Side-chain replacements in a nanobody directed at a Cuscuta ACB domain

The target is an ACB domain-containing protein from Cuscuta sect. Cleistogrammica.

Target sequence: MGLKEEFEEHAAKAKLLPESTPNEDQLILYGLYKQATVGKVNTDRPGIFSMKERAKWDAWKAVEGKTKDEAMNDYITKVKALHETATSS

Starting nanobody, numbered sequentially along the chain: DVQLQASGGGSVQAGGSLRLSCVASQNISRFIVLGWYRQVPGSQRERVALILVNNPEYAGSVEGRFTISRDNAKNSIYLQMNNLKPEDSAVYYCRAATARDYWGQGTQVTVSS

Backbone model:
């Protein structure tokens, strides 16, 4: 299985994470996903009227130094870790 | 890999203050999550105060009493704890996270009546 296929598989698995998944961990996934699929941020930072969108943009900006492949690998790693945490209770 | 060293805990009377520090072995500017969690034996570790990239966020029980901050030049995050209560007694752990989670070793805070 190639890297892109594994990334897409884990993107699908990320949708199966429980609603109790901490918001801060969801932001990590969002930032890595955008870096993996788009690359560096290509939009302006949202205004103060959109605090949720600002947090998401900030998370994406924070990982812009990663290549798309690095972001794919990191995303896969994080999804696996979050599923492992969700099943260990 | 990143190492986190927590310090600043101790014993104080209720109403007192403490300042926790967490020093990272590497640059902290790339982490999405920086912050402090706490744990009492027999309970799950709970969120206390986080910096989500640029935005501080606090548990309701500490809002107005605790202040999180960071100093990127010193690779450090801090927790100023004011008006401490006995229920704030716990081991406090710092966290730095992106794809990988890094945790400090913990520092004990004990607040007596």
């Amino acid at each position: 299985m190639g890297l892109k296929e594994e990334f897409e598989e884990h993107a699908a698995k990320a949708k199966l994470l429980p609603e109790s998944t901490p918001n801060e961990d969801q932001l990590i996934l969002y930032g890595l996903y955008k870096q993996a699929t788009v690359g560096k941020v290509n939009t302006d930072r949202p205004g103060i009227f959109s605090m949720k969108e600002r947090a998401k943009w900030d998370a994406w900006k924070a990982v812009e130094g990663k290549t798309k492949d690095e972001a794919m690998n990191d995303y896969i790693t994080k999804v696996k870790a979050l599923h492992e945490t969700a099943t260990s209770s | 890999d990143v190492q986190l060293q927590a310090s600043g805990g101790g014993s104080v009377q209720a109403g007192g203050s403490l300042r926790l520090s967490c020093v990272a072995s590497q640059n902290i500017s790339r982490f999405i999550v920086l912050g402090w969690y706490r744990q009492v034996p027999g309970s799950q570790r709970e969120r206390v105060a986080l910096i989500l990239v640029n935005n501080p966020e606090y548990a309701g029980s500490v809002e107005g009493r605790f202040t999180i901050s960071r100093d990127n030049a010193k690779n450090s995050i801090y927790l100023q704890m004011n008006n401490l209560k006995p229920e704030d007694s716990a081991v406090y752990y710092c966290r730095a996270a992106t794809a990988r989670d890094y945790w400090g070793q913990g520092t004990q805070v004990t607040v007596s009546s």

All structures and binding effects described here are computed predictions, and none has been measured.

The first candidate carries p.Arg30Leu/p.Asp101Asn. In the starting binder, which serves as the baseline, Arg30 of CDR1 grazes target Ala62, and Asp101 of CDR3 forms a salt bridge with target Lys78. The pair is predicted to be damaging. Leu30 makes no lasting contact and Asn101 only brushes Lys78. The lost charge pairing is a plausible cause, although either replacement could contribute.

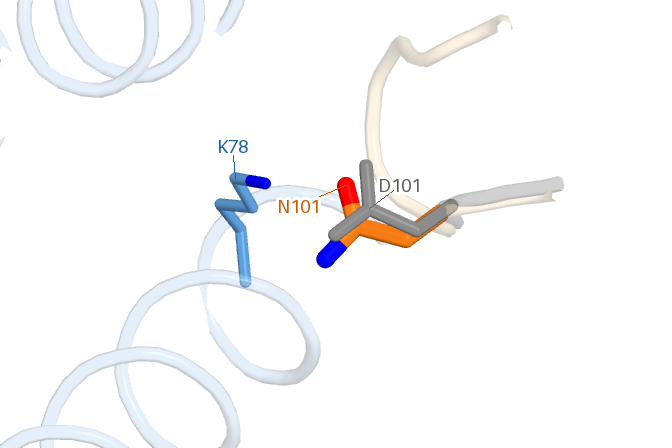
The p.Asp101Asn replacement beside target Lys78, with the old side chain in gray, the new in orange and target residues in blue. Here and below, any dashes link polar atoms that lie close in one sampled model; some don't hold up in repeat predictions, and the text doesn't count them.

In p.Val33Asn/p.Val53Lys, two binder valines change: Val33 of CDR1 rests against target Glu24 and Ile28, and Val53 of CDR2 against target Asp58. This candidate is expected to be a much weaker binder. It has no reliable modelled pose, which suggests that one or both sites need a compact nonpolar side chain despite the nearby acids.

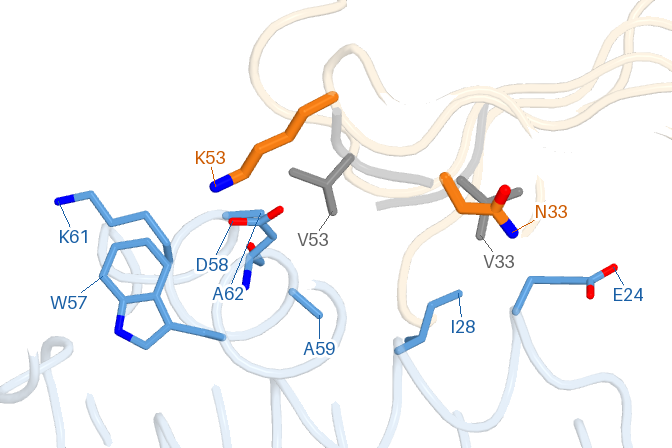
The p.Val33Asn/p.Val53Lys candidate laid onto the baseline pose, near target Glu24, Ile28 and Asp58.

With p.Arg30Trp, the binder arginine that skims target Ala62 is replaced alone. The candidate is predicted to bind more weakly. Tryptophan also only skims Ala62, so the contacts do not explain the decline.

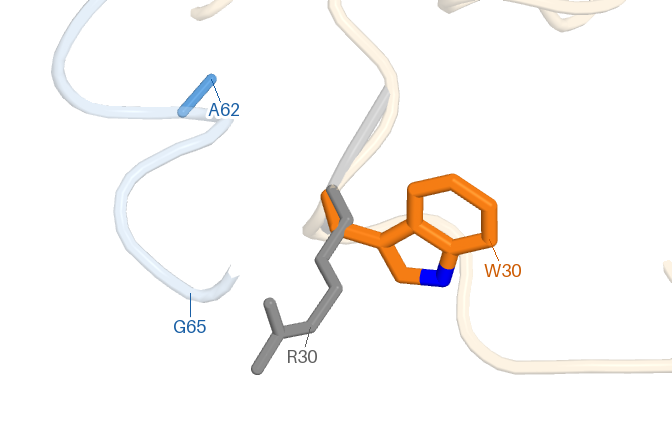
The p.Arg30Trp replacement near target Ala62 and Gly65.

The combination p.Arg30Phe/p.Asp101Gln again alters the binder's marginal contact with target Ala62 and its salt bridge to target Lys78. It is predicted to be severely damaging, and no dependable pose emerges. Glutamine, like asparagine, lacks the charge to pair with lysine, but its effect cannot be separated from that of Phe30.

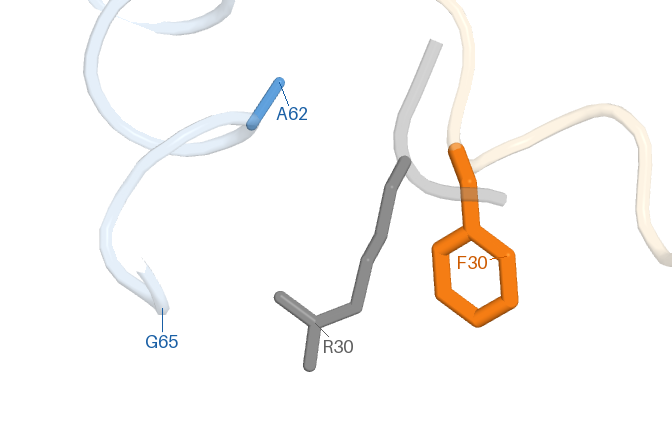
The p.Arg30Phe replacement near target Ala62 and Gly65.

In p.Val33Arg/p.Asn55Met, the binder gives up the valine lying against target Glu24 and Ile28, and a CDR2 asparagine that lightly touches target Met51 and Asp58. Far weaker binding is predicted, and the placement of the nanobody becomes uncertain. A long, charged arginine may not fit where valine meets Ile28, though Met55 could share responsibility.

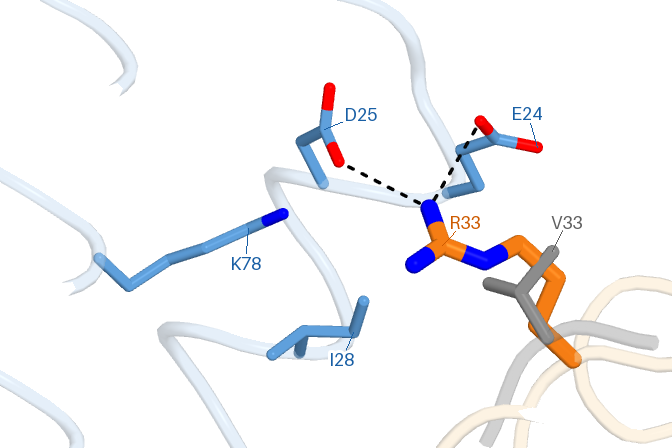
The p.Val33Arg replacement among target Glu24, Asp25, Ile28 and Lys78.

The replacement p.Arg100His concerns a CDR3 residue with no persistent target contact. It is predicted to be advantageous and becomes the baseline. His100 just reaches target Thr77, while binder Leu52 stops packing against target Glu24. So faint a new contact explains little; removing a positive charge in the vicinity of target Lys78 may help.

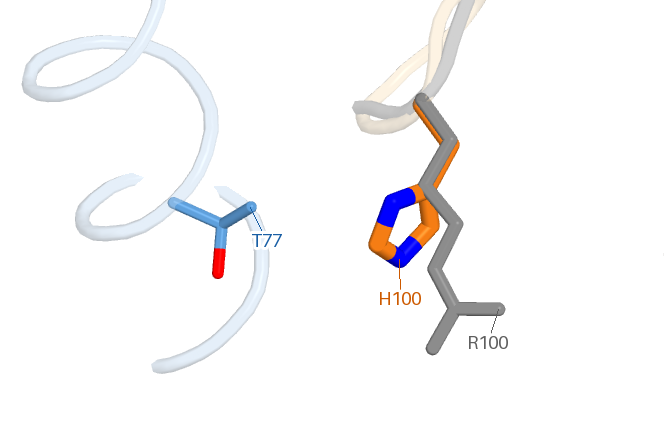
The p.Arg100His replacement beside target Thr77.

The candidate p.Arg30Ile/p.Thr98Trp changes binder Arg30, at the fringe of target Ala62, and CDR3 Thr98, which grazes target Ile28, Val63 and Lys78. It is expected to be a much weaker binder than the baseline. Ile30 holds no steady contact, and Trp98 lies against target Lys66. The indole may be too large for the space by Ile28 and Val63, although the loss of Arg30 may also count.

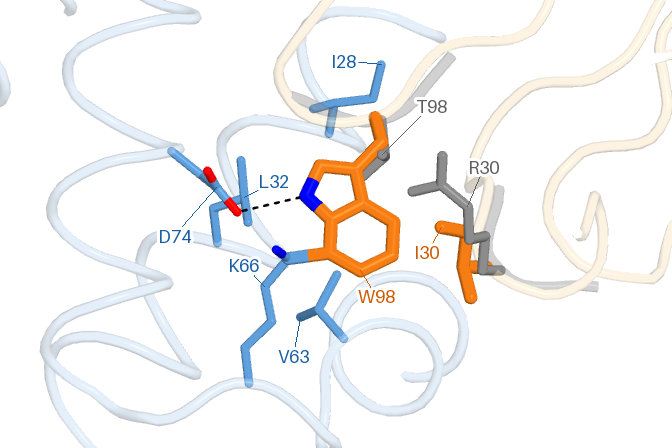
The p.Arg30Ile/p.Thr98Trp candidate, with target Ile28, Val63 and Lys66 among the residues drawn.

Neither of the CDR2 residues changed in p.Pro56Ala/p.Glu57Asp has a stable contact with the target. The candidate is predicted to bind more tightly, and both replacements are carried forward. Ala56 and Asp57 also make no steady contact, so any benefit is presumably indirect, perhaps through the shape of the loop, and cannot be assigned to either one.

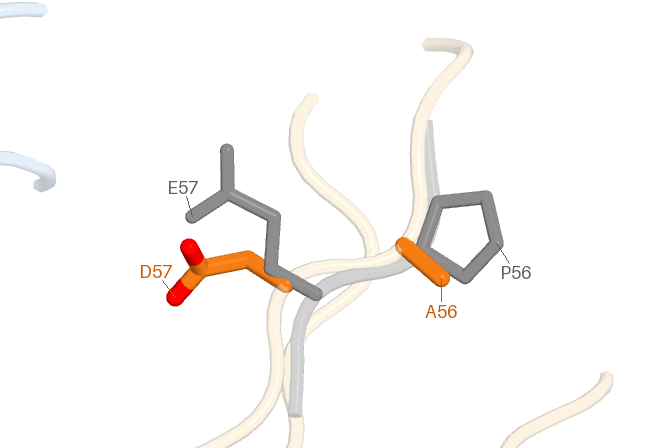
The p.Pro56Ala/p.Glu57Asp replacements, with no target residue close enough to draw.

With p.Arg30Lys/p.Thr98Asn, the replacements fall again on binder residues that only brush the target, Arg30 at Ala62 and Thr98 at Ile28, Val63 and Lys78. The pair is predicted to be tolerated, with no real change, and the baseline stands. Lys30 still grazes Ala62, and Asn98 grazes Ile28 and Lys78. Retaining a positive charge at one site and a small polar group at the other probably disturbs little.

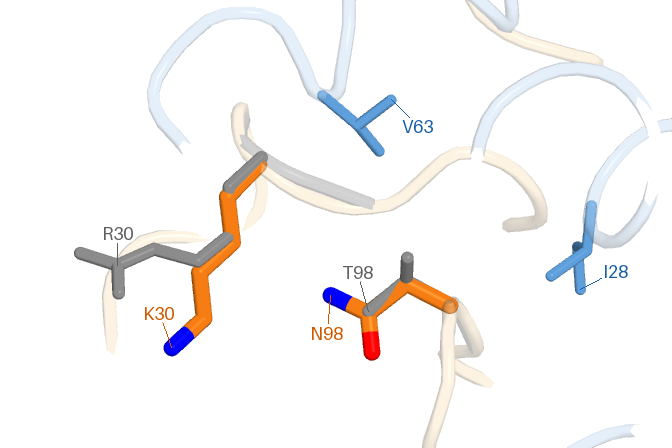
The p.Arg30Lys/p.Thr98Asn candidate with target Ile28 and Val63.

The replacement p.Asn54Leu removes a CDR2 side chain that, in the baseline, lies against target Asp58 and hydrogen bonds to it. The change is predicted to be strongly damaging. The nanobody adopts a different pose, with Leu54 against target Ile28. Leucine cannot reproduce the hydrogen bond and may favor a more hydrophobic patch.

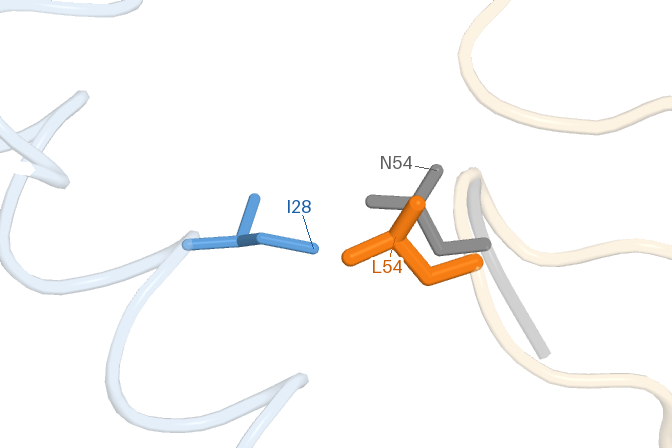
The p.Asn54Leu replacement near target Ile28, with the baseline binder laid onto the new pose.

In p.Asn54Lys, the same binder asparagine, partner to target Asp58, becomes basic. This candidate is expected to bind about as well as the baseline, which is retained. Lys54 does not keep the Asp58 contacts and sits near the like charge of target Arg45. The hydrogen bond therefore seems dispensable, and the difficulty with leucine more likely reflects its hydrophobicity or branched shape.

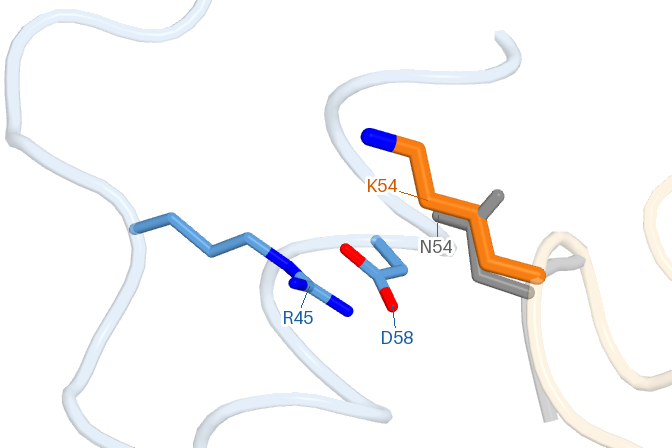
The p.Asn54Lys replacement with target Arg45 and Asp58.

Binder Leu52, in CDR2, rests on target Leu27 and is the subject of p.Leu52Gln. The candidate is predicted to bind far more weakly, and no trustworthy pose is found. Because glutamine is similar in size but polar, this single replacement points to the importance of the hydrophobic contact between the two leucines.

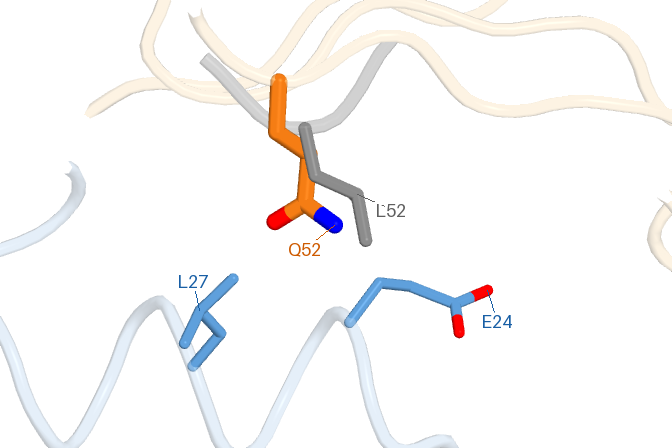
The p.Leu52Gln candidate laid onto the baseline pose, near target Glu24 and Leu27.

The pair p.Arg30Trp/p.Arg95Phe replaces the binder arginine bordering target Ala62 and a CDR3 arginine that forms a salt bridge with target Asp25 while lying close to target Lys78. A much weaker binder is expected, and its pose is unresolved. Trp30 alone was unfavorable on an earlier baseline, but less so, suggesting an added cost from leaving Asp25 without its partner.

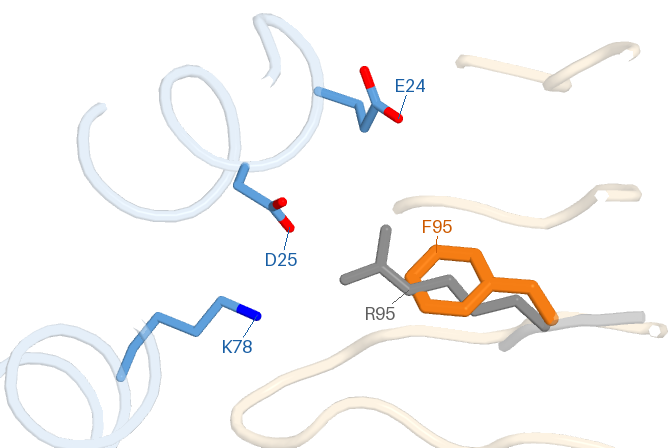
The p.Arg95Phe replacement laid onto the baseline pose, near target Glu24, Asp25 and Lys78.

In p.Ala97Glu, an acid takes the place of a CDR3 alanine that lightly touches target Ile28. The replacement is predicted to be highly damaging. The binder moves to another pose, where Glu97 packs and hydrogen bonds with target Tyr30 and forms salt bridges with target Lys34 and Lys56. These contacts evidently do not compensate for the original arrangement, which probably cannot accommodate a larger, charged group beside Ile28.

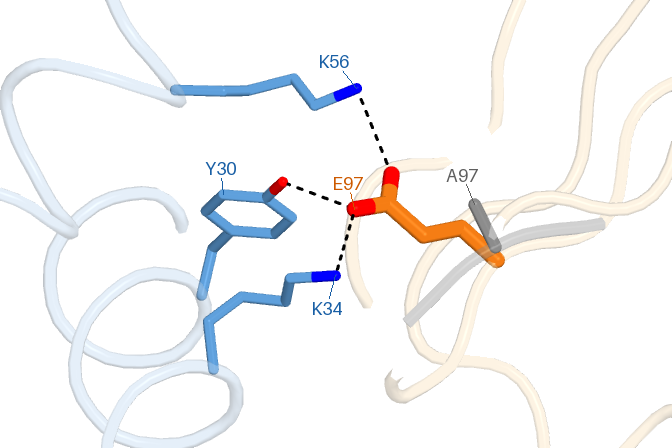
The p.Ala97Glu replacement with target Tyr30, Lys34 and Lys56, the baseline binder laid onto the new pose.

The candidate p.Thr98Leu/p.His100Tyr changes two lightly engaged CDR3 residues, Thr98 near target Ile28, Val63 and Lys78, and His100 near target Thr77. It is expected to be a stronger binder and is adopted as the baseline. Leu98 now packs against Val63, and Tyr100 against Thr77. Somewhat larger, more hydrophobic side chains appear to turn glancing contacts into firm ones, though their separate shares are unknown.

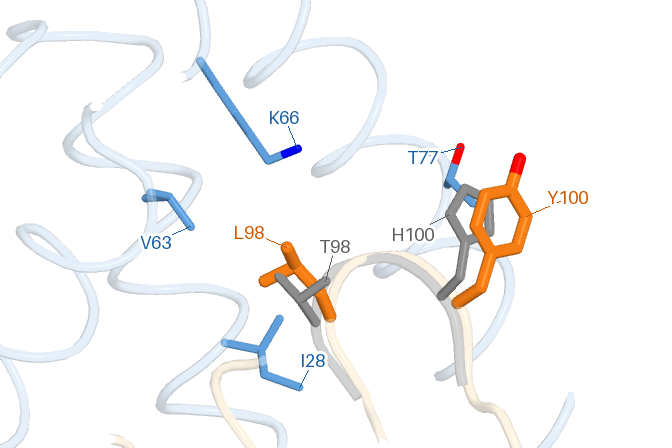
The p.Thr98Leu/p.His100Tyr replacements with target Ile28, Val63, Lys66 and Thr77.

The replacement p.Val53Met lengthens a CDR2 side chain now seated against target Asp58 and Ala62. Much weaker binding is predicted. Met53 keeps both contacts and adds target Ala59, and binder Asn55 gains a hydrogen bond to Asp58. However, binder Leu52 loses target Leu27, and binder Asn54 loses its packing and hydrogen bond with Asp58. The longer side chain seems to displace its neighbors in the loop.

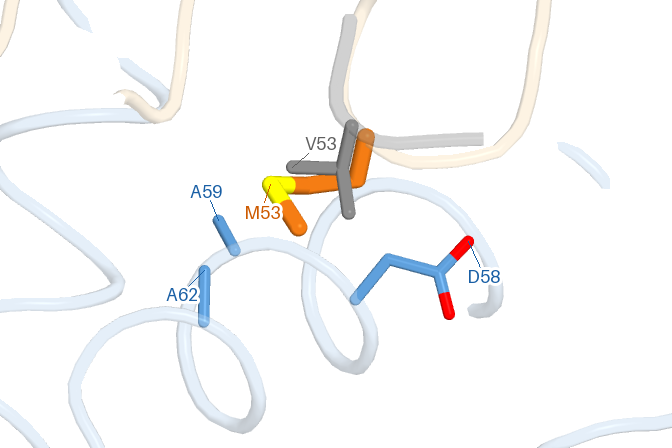
The p.Val53Met replacement with target Asp58, Ala59 and Ala62.

The best design overall carries p.Pro56Ala/p.Glu57Asp/p.Thr98Leu/p.Arg100Tyr relative to the start. It is predicted to bind much more tightly than the starting nanobody, through a confidently modelled interface.

Its sequence is: DVQLQASGGGSVQAGGSLRLSCVASQNISRFIVLGWYRQVPGSQRERVALILVNNADYAGSVEGRFTISRDNAKNSIYLQMNNLKPEDSAVYYCRAALAYDYWGQGTQVTVSS

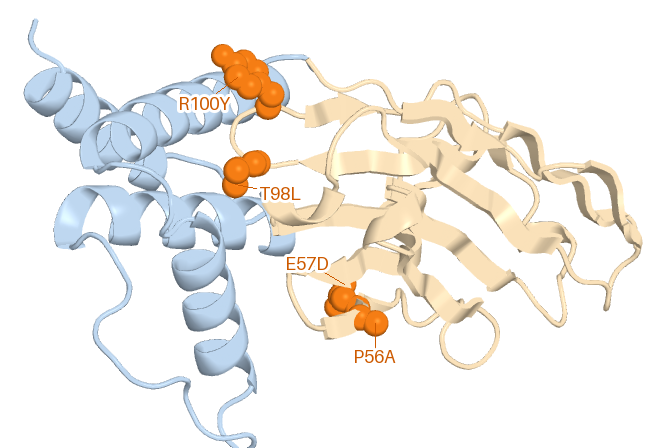
The whole final complex, with the target in pale blue, the binder in pale orange and the side chains that differ from the start as orange spheres.

The predictions favor closely fitted nonpolar side chains against the target's helices. Binder Ile32 and Val33 cover target Ile28, Leu52 meets target Leu27, and a compact Val53 fits against target Asp58 and Ala62. In CDR3, leucine at 98 on target Val63 and tyrosine at 100 on target Thr77 are favored together, flanking Ala99 on target Asp74 and Thr77. The main polar links join binder Arg95 to target Asp25, Asp101 to target Lys78, and framework Tyr37 to target Glu24, against which binder Leu50 also rests. Binder position 54 accepts asparagine or lysine, position 30 appears best left basic, and Ala56 with Asp57 is preferred despite making no steady contact.

On the binder, the predictions argue against glutamine at 52, methionine at 53, leucine at 54, glutamate at 97 and tryptophan at 30. Less certainly, since the evidence comes from paired replacements, they also disfavor polar residues at 33, tryptophan at 98 and loss of the charge at 95 or 101.